User: The target is a bacterial DUF4258 domain-containing protein.

Target sequence: MDRPNRFQLTNHASVVLRERDIPVEWVRRVLARPRIRLPDAEDPDLLHALAPIAEREDRVLRVVYNETIDPWRVVTAYFDRSWRGML

Starting minibinder sequence: RSFTERELRRRAFDIMADNFRAVRAQRDSLSRSEKRRILEVFKEVARRYPGPEMEALVQLLERELFQ

Folding the sequences together gives this model.
């Protein structure tokens, strides 16, 4: 039985993770235990989950995802320089 | 199904209330510049999702971080 925090990547997210050298495991880690969650500024279905990644000197990975559907859908992810050192 | 404006405001408030508790728990480890940045993030959300509860949350956060 699948649990609520299972997710799939969009095609765009898959390309972005590959281009940015972001392992899916880091996305899973951030979604499982985010330090902060923020509503998206434009799309009410989207949330941003943020947490530091120790393997990258605690740089903050931002994961943009939709949790209104099952499985969750990850739209994109990137390291957010404005949050460095704050989580 | 689309969310009503009231439902969106409640959802945003619940999210930011969770964030508030996490930030408060770690406030002593935050620098002054980190505190200012976090407060600005809360104000940006409050501008998008205005309401008396969200405004009160922002005011409480400011007091907790800077007093």
């Amino acid at each position: 039985m699948d649990r609520p925090n299972r997710f799939q990547l969009t095609n765009h997210a898959s390309v972005v993770l590959r281009e940015r050298d972001i392992p899916v495991e880091w996305v899973r880690r951030v979604l499982a235990r985010p330090r902060i969650r923020l509503p998206d500024a434009e799309d009410p279905d989207l949330l941003h989950a943020l947490a530091p990644i120790a393997e990258r000197e605690d740089r903050v990975l931002r994961v943009v995802y939709n949790e209104t559907i099952d499985p969750w859908r990850v739209v994109t992810a990137y390291f957010d320089r404005s949050w460095r050192g704050m989580l | 199904r689309s969310f009503t404006e009231r439902e969106l405001r409640r959802r945003a408030f619940d999210i930011m209330a969770d964030n508030f508790r996490a930030v408060r728990a770690q406030r002593d480890s935050l620098s002054r510049s980190e505190k200012r940045r976090i407060l600005e993030v809360f104000k940006e959300v409050a501008r998008r999702y205005p309401g008396p509860e969200m405004e009160a949350l922002v005011q409480l956060l400011e007091r907790e971080l800077f007093q």

Expert: Every structure and binding change discussed here is a computed prediction, not a measurement.

User: Is binding gained or reduced with Arg37Phe+Tyr49Trp in the binder?

Expert: Gained, by prediction, so this mutant becomes the incumbent, the best design so far. In the binder's second helix, Arg37 hydrogen-bonds to target Ser82 and rests against Met86. Phe37 gives up that bond but lies against both residues and Trp83, largely nonpolar company that plausibly suits a ring. In a binder loop, Trp49 only grazes target Pro39, where Tyr49 sits snugly, while binder Ile15 gains contact with that proline. Neither swap can take the credit alone.

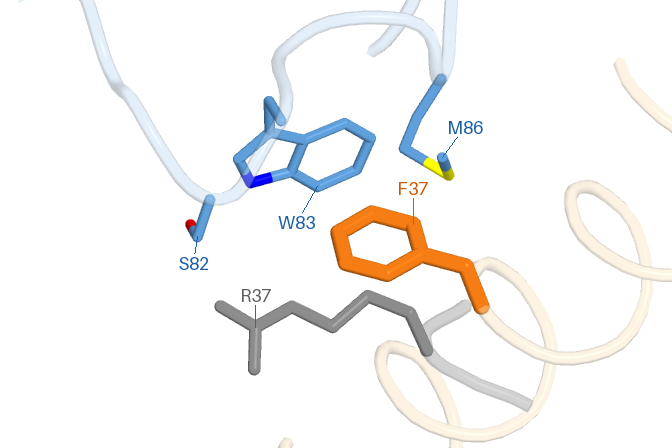
Arg37Phe is shown with the old side chain in gray, the new one in orange, and target Ser82, Trp83 and Met86 in blue. Dashes in these pictures mark polar contacts in a single prediction; the text goes by what most predictions agree on, which may be fewer bonds.

User: Would the Asn19Thr+Phe37Tyr mutant bind more weakly than the incumbent, or more strongly?

Expert: More weakly, the prediction suggests. Asn19, in the binder's first helix, touches target Ile36 and hydrogen-bonds to the backbone of target Arg37. Threonine may be too short to make that bond, and tyrosine adds a hydroxyl to a ring that lies against target Trp83 and Met86. The mutant cannot be placed reliably on the target, so both explanations are tentative.

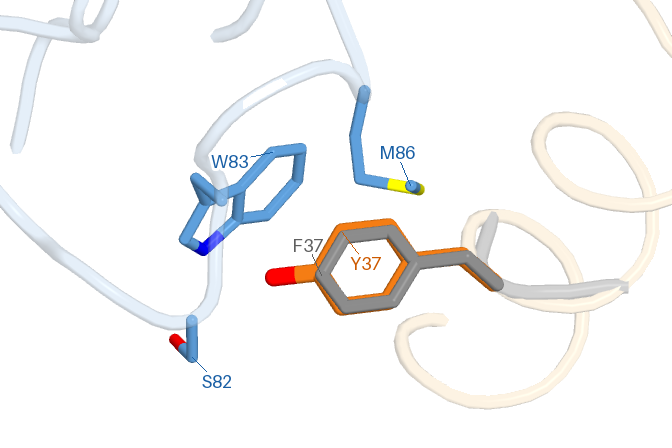
Phe37Tyr is shown near target Ser82, Trp83 and Met86, with the mutant laid onto the earlier design's pose.

User: If we make Glu5Ala, do we lose affinity?

Expert: No, predicted affinity rises substantially, and the swap is carried forward. Neither side chain at this first-helix position keeps contact with the target. The visible difference is elsewhere, as binder Trp49 settles against target Pro39, Asp40 and Ala41. Alanine favors helices and removes a negative charge, either of which might help, but the contacts do not show how the effect reaches Trp49.

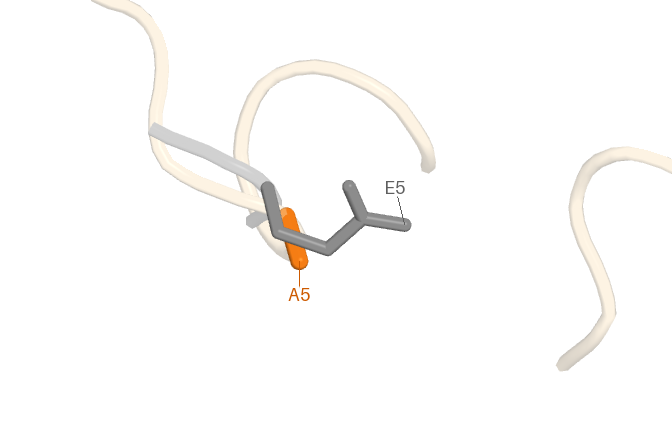
Glu5Ala is shown with no target residue close enough to draw.

User: How would Glu34Ala+Phe37Leu change the binder's engagement with the target?

Expert: It weakens the modelled engagement, so the incumbent stays. Glu34 and Phe37, about a turn apart on the binder's second helix, both lean on target Met86, and the ring also covers Ser82 and Trp83. The mutant binds in a different orientation, where neither replacement holds a contact. The smaller side chains may fail to span this patch, though their effects cannot be separated.

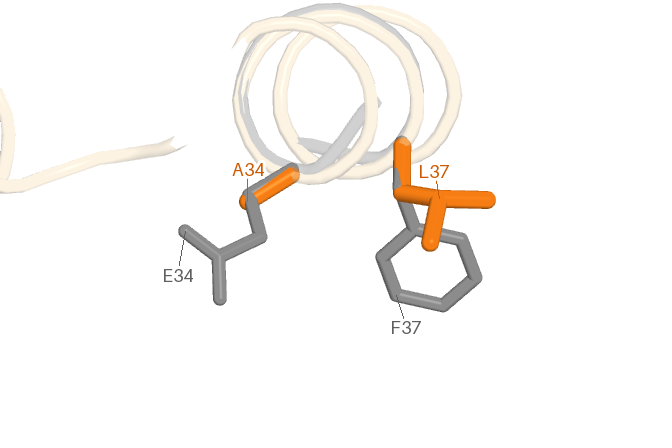
Glu34Ala+Phe37Leu is shown with the old binder laid onto the new pose and no target residue near enough to draw.

User: Is Asn19Ala likely to be harmful to binding?

Expert: Yes, it is predicted to be very harmful. Alanine has no side-chain amide to bond with the backbone of target Arg37, and the contact with target Ile36 also disappears as the binder takes a different pose. Since this is a lone swap, it suggests that Asn19 helps register the first helix against the target's strand.

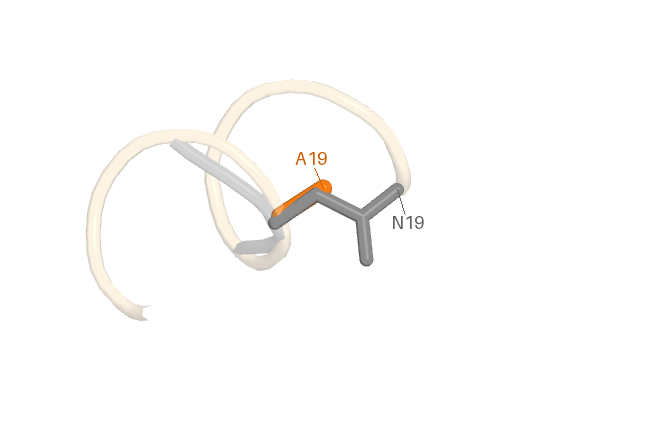
Asn19Ala is shown with the old binder overlaid on the new pose and no target residue in drawing range.

User: What's the binding verdict on Trp49Tyr?

Expert: Unfavorable: much weaker predicted binding. Binder Trp49 spreads across target Pro39, Asp40 and Ala41, whereas the restored tyrosine reaches only Pro39. Binder Val45 picks up that proline, but binder Ile15 loses target Leu38. This reversal isolates one of the first two swaps and supports keeping tryptophan, whose larger ring probably covers more of the stretch where the target's strand becomes a loop.

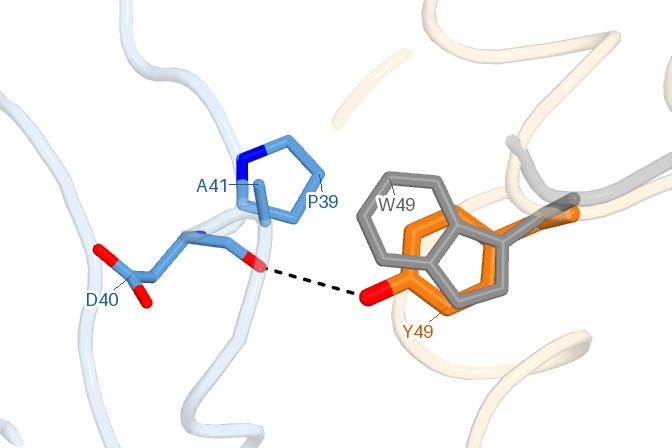
Trp49Tyr is shown beside target Pro39, Asp40 and Ala41.

User: Is binding gained or reduced with Leu61Val?

Expert: Reduced, according to the prediction. This position is in the binder's third helix, and neither residue has a lasting contact with the target. A salt bridge even appears between binder Arg1 and target Asp45, so the contacts do not explain the decline. Valine is smaller and less suited to helices, and might support the binder's own fold less well.

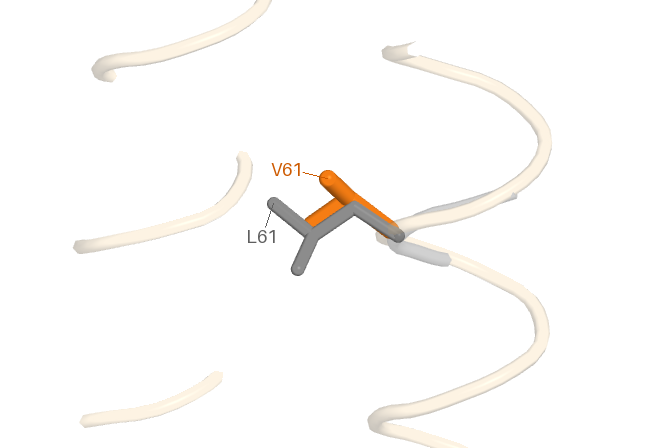
Leu61Val is shown with no target residue near enough to include.

User: Would Asp18Tyr bind more weakly than the incumbent, or more strongly?

Expert: Far more weakly, as computed. Asp18 on the binder's first helix forms a salt bridge with target Arg37. Tyrosine removes the negative charge, and its ring finds no stable contact in exchange. The lost charge pairing may be responsible, or a bulky, less polar residue may simply fit this position poorly.

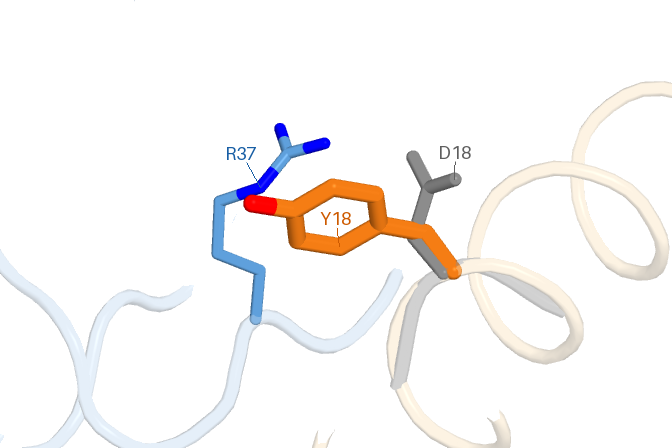
Asp18Tyr is shown with target Arg37.

User: If we make Asn19Ile, do we lose affinity?

Expert: Yes, predicted affinity falls sharply. Isoleucine might seem a good partner for target Ile36, but the binder changes pose and Ile19 is left without a regular contact. Like alanine, it cannot replace the side-chain hydrogen bond to the backbone of target Arg37. That points to the polar amide, more than bulk, as the useful feature.

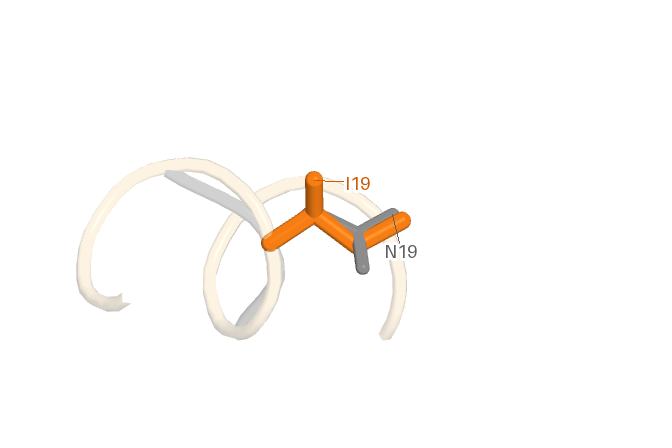
Asn19Ile is shown with the old binder placed on the new pose and no target residue close enough to draw.

User: How would Glu34Ile change engagement with the target?

Expert: It greatly weakens predicted engagement. Binder Glu34 rests against target Met86, yet the more hydrophobic isoleucine does not keep that contact, and the binder sits differently. Glutamate's flexible stem may reach the methionine while its charged tip stays in water, an arrangement that a branched, nonpolar side chain cannot copy.

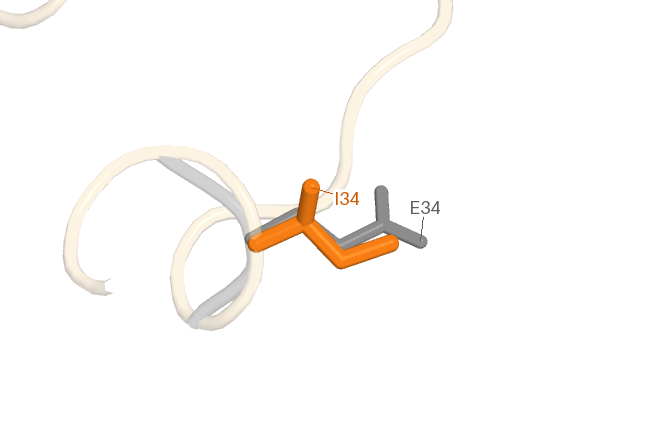
Glu34Ile is shown with the old binder superimposed on the new pose and no target residue within drawing distance.

User: Is Leu8Ala likely to be harmful to binding?

Expert: No, it is predicted to be beneficial, and this mutant becomes the incumbent. Ala8, in the binder's first helix, still touches target Pro44. Around it, binder Phe3 gains target Thr68, binder Arg11 forms a salt bridge with target Glu67, and binder Ala12 meets target Pro39, although binder Trp49 stops packing against target Asp40. Trimming the leucine plausibly lets the helix settle closer to these target loops.

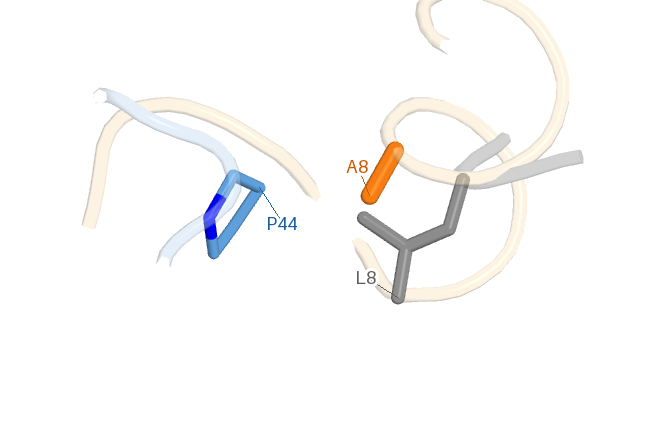
Leu8Ala is shown next to target Pro44.

User: What's the binding verdict on Met16Ser?

Expert: Unfavorable: computed binding is far weaker. Met16, on the binder's first helix, lies across target Leu38 and Pro39, while the short, polar serine holds neither. The pose shifts, and binder Ala8, Ala12 and Ile15 lose target Pro44, Pro39 and Leu38, respectively. Methionine's nonpolar reach appears to help seat this whole face of the helix.

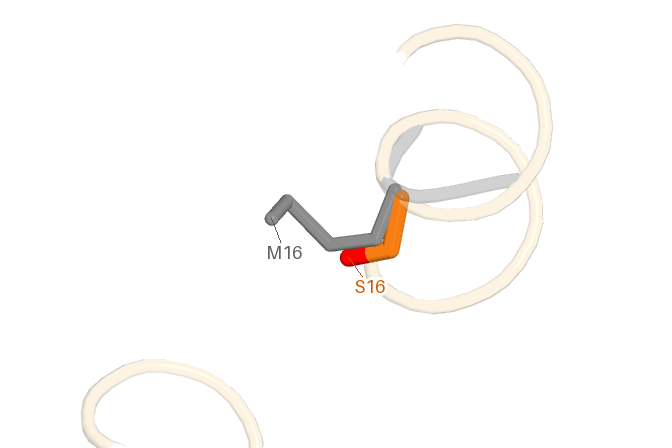
Met16Ser is shown with the old binder laid onto the new pose and no target residue near enough to appear.

User: Is binding gained or reduced with Arg11Leu+Glu34Val?

Expert: Greatly reduced, in the prediction. Leucine cannot keep binder Arg11's salt bridge to target Glu67, and valine loses binder Glu34's contact with target Met86. The binder adopts another pose in which neither new residue has a consistent partner. Valine's failure would echo that of isoleucine at the same position, but either swap could be responsible.

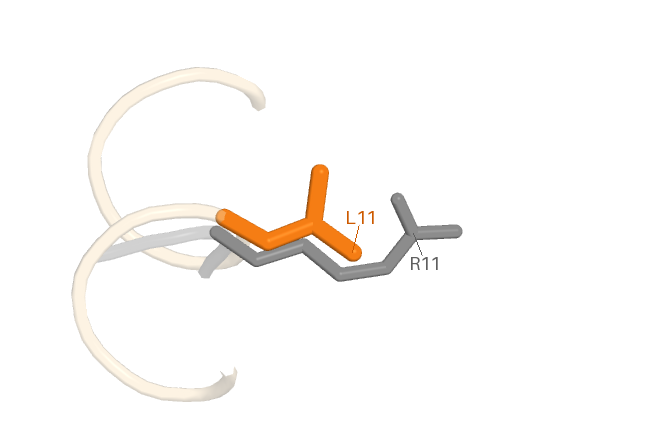
Arg11Leu is shown with the old binder overlaid on the new pose and no target residue close enough to include.

User: Would Met16Phe bind more weakly than the incumbent, or more strongly?

Expert: It is expected to bind much more weakly. Binder Phe16 retains target Pro39 but loses Leu38, and binder Ala8, Ala12 and Ile15 shed the same contacts as with serine. Hydrophobic character alone therefore seems insufficient. A flexible methionine may mold itself to this surface where a rigid ring props the helix away.

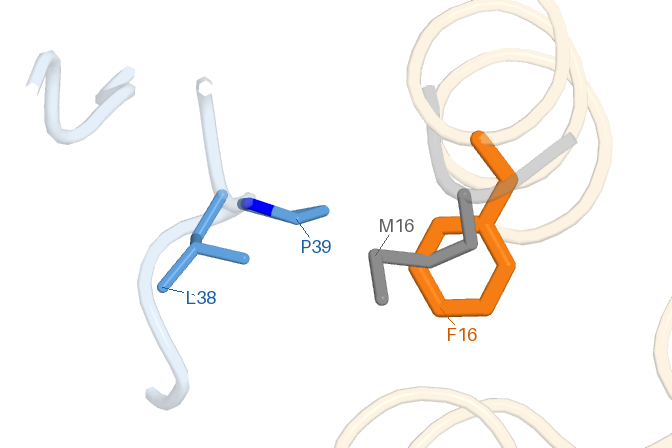
Met16Phe is shown with target Leu38 and Pro39.

User: If we make Arg11Ile+Phe37Thr, do we lose affinity?

Expert: Yes, modelled affinity drops steeply. Binder Ile11 merely brushes target Pro44, with no bridge to Glu67. Binder Thr37 loses target Ser82, keeps Trp83 and Met86, and hydrogen-bonds to the latter's backbone. In the shifted pose, binder Arg1 and Glu34 form salt bridges with target Asp45 and Arg35, respectively, and binder Val41 meets target Ile36. However, binder Phe3, Ala8 and Met16 lose target Thr68, Pro44 and Pro39, in that order. The new contacts apparently do not repay those losses, and neither swap can be singled out.

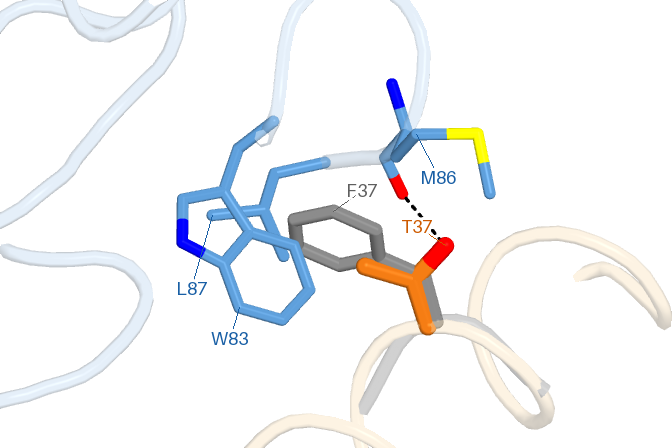
Phe37Thr is shown with target Trp83, Met86 and Leu87, with the old binder laid onto the new pose.

User: How would Asn19Ala change engagement now that the incumbent carries Ala8?

Expert: It again weakens predicted engagement severely. The contact with target Ile36 and the bond to the backbone of target Arg37 vanish, and the binder reorients. The contacts gained with Leu8Ala do not seem to make this anchor dispensable.

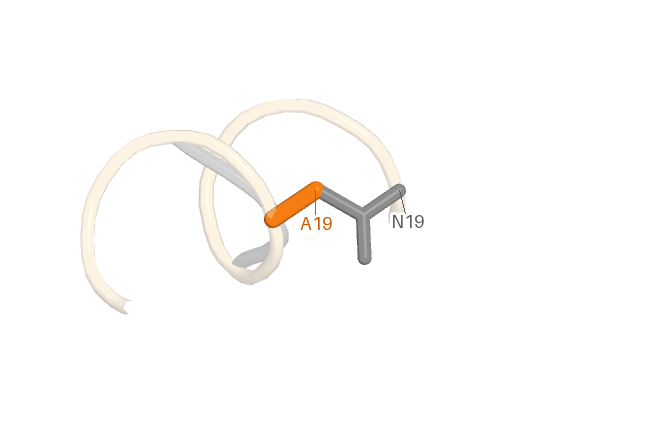
Asn19Ala is shown with the old binder placed on the new pose and no target residue in drawing range.

User: Is Phe3Lys likely to be harmful to binding?

Expert: Yes, the predicted harm is large. Phe3, in the binder's opening loop, nestles against target Pro44 and Thr68. Lysine keeps neither contact, and binder Met16 also loses target Pro39. A flat, nonpolar ring probably spans these two target loops better than a mobile, charged chain.

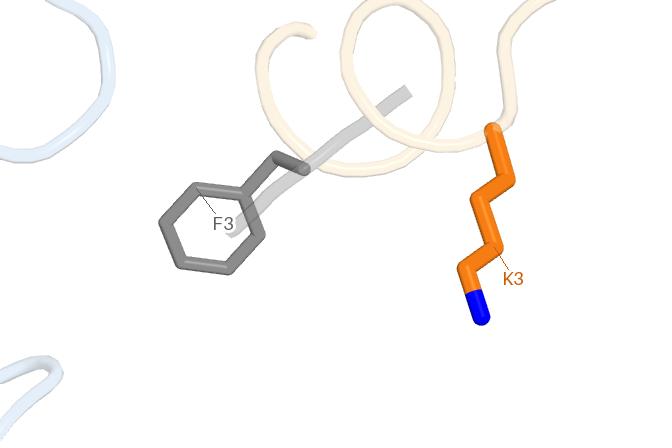
Phe3Lys is shown with the old binder superimposed on the new pose and no target residue close enough to draw.

User: What's the binding verdict on Ser2Gly+Asp18Leu?

Expert: Unfavorable: much weaker binding is predicted. Ser2, in the binder's opening loop, hydrogen-bonds to target Asp45 and touches Thr68. Glycine, lacking the hydroxyl, only skims Asp45 and may loosen the loop. Binder Asp18 has just a marginal contact with target Arg37 in this incumbent, as does Leu18 in the mutant. The clearer contact loss is at position 2, but the Asp18Tyr result cautions against clearing the other swap.

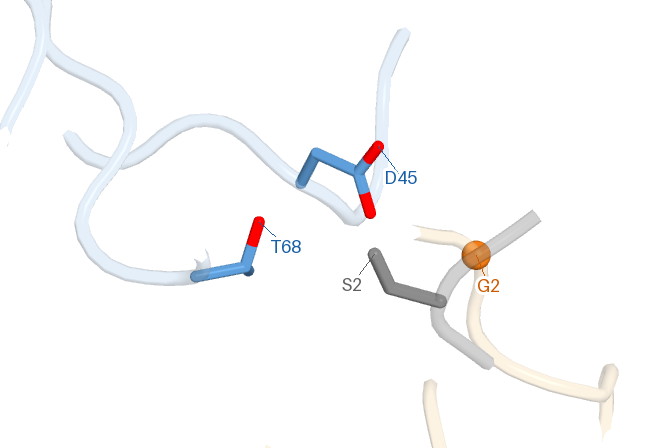
Ser2Gly is shown with target Asp45 and Thr68.

User: Which design comes out best overall?

Expert: The incumbent carrying Glu5Ala+Leu8Ala+Arg37Phe+Tyr49Trp. It is predicted to bind far better than the starting design, and its interface is modelled with confidence.

Final sequence: RSFTAREARRRAFDIMADNFRAVRAQRDSLSRSEKRFILEVFKEVARRWPGPEMEALVQLLERELFQ

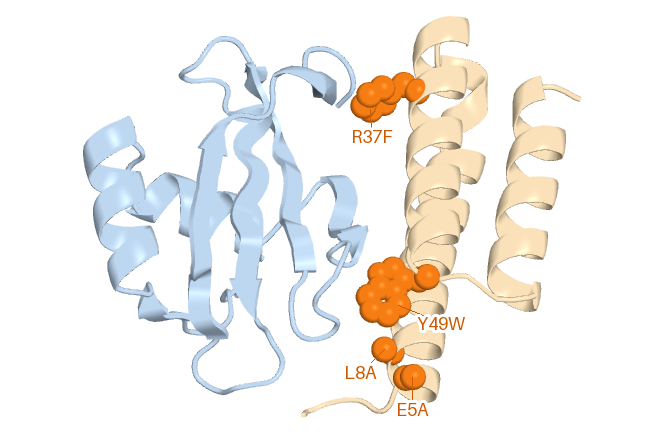
The final complex is shown with the target in pale blue, the binder in pale orange, and side chains that differ from the start as orange spheres.

User: What does this target want from a binder?

Expert: The predictions favor close nonpolar packing around target Leu38 and Pro39, supplied by binder Ala12, Ile15, Val41, Val45 and a flexible Met16. Aromatic binder residues extend that surface: Phe3 against target Pro44 and Thr68, Phe37 against target Ser82, Trp83 and Met86, and Trp49, which ends up against target Pro39 and Pro44 with a hydrogen bond to the Asp40 backbone. Phe37 is never changed alone, so its own contribution is less certain. Alanine is favored over the starting residues at binder positions 5 and 8, although only Ala8 touches the target.

Among the binder's polar residues, the predictions most consistently favor Asn19, bonded to the backbone of target Arg37. They also support keeping Asp18, and Glu34 beside target Met86. Binder Ser2 and Arg11, which pair with target Asp45 and Glu67, look useful too, though that evidence comes from double swaps.

In the binder, the predictions argue against nonpolar replacements at 19 or 34, serine or a rigid ring at 16, lysine at 3, tyrosine at 18 or 49, and valine at 61.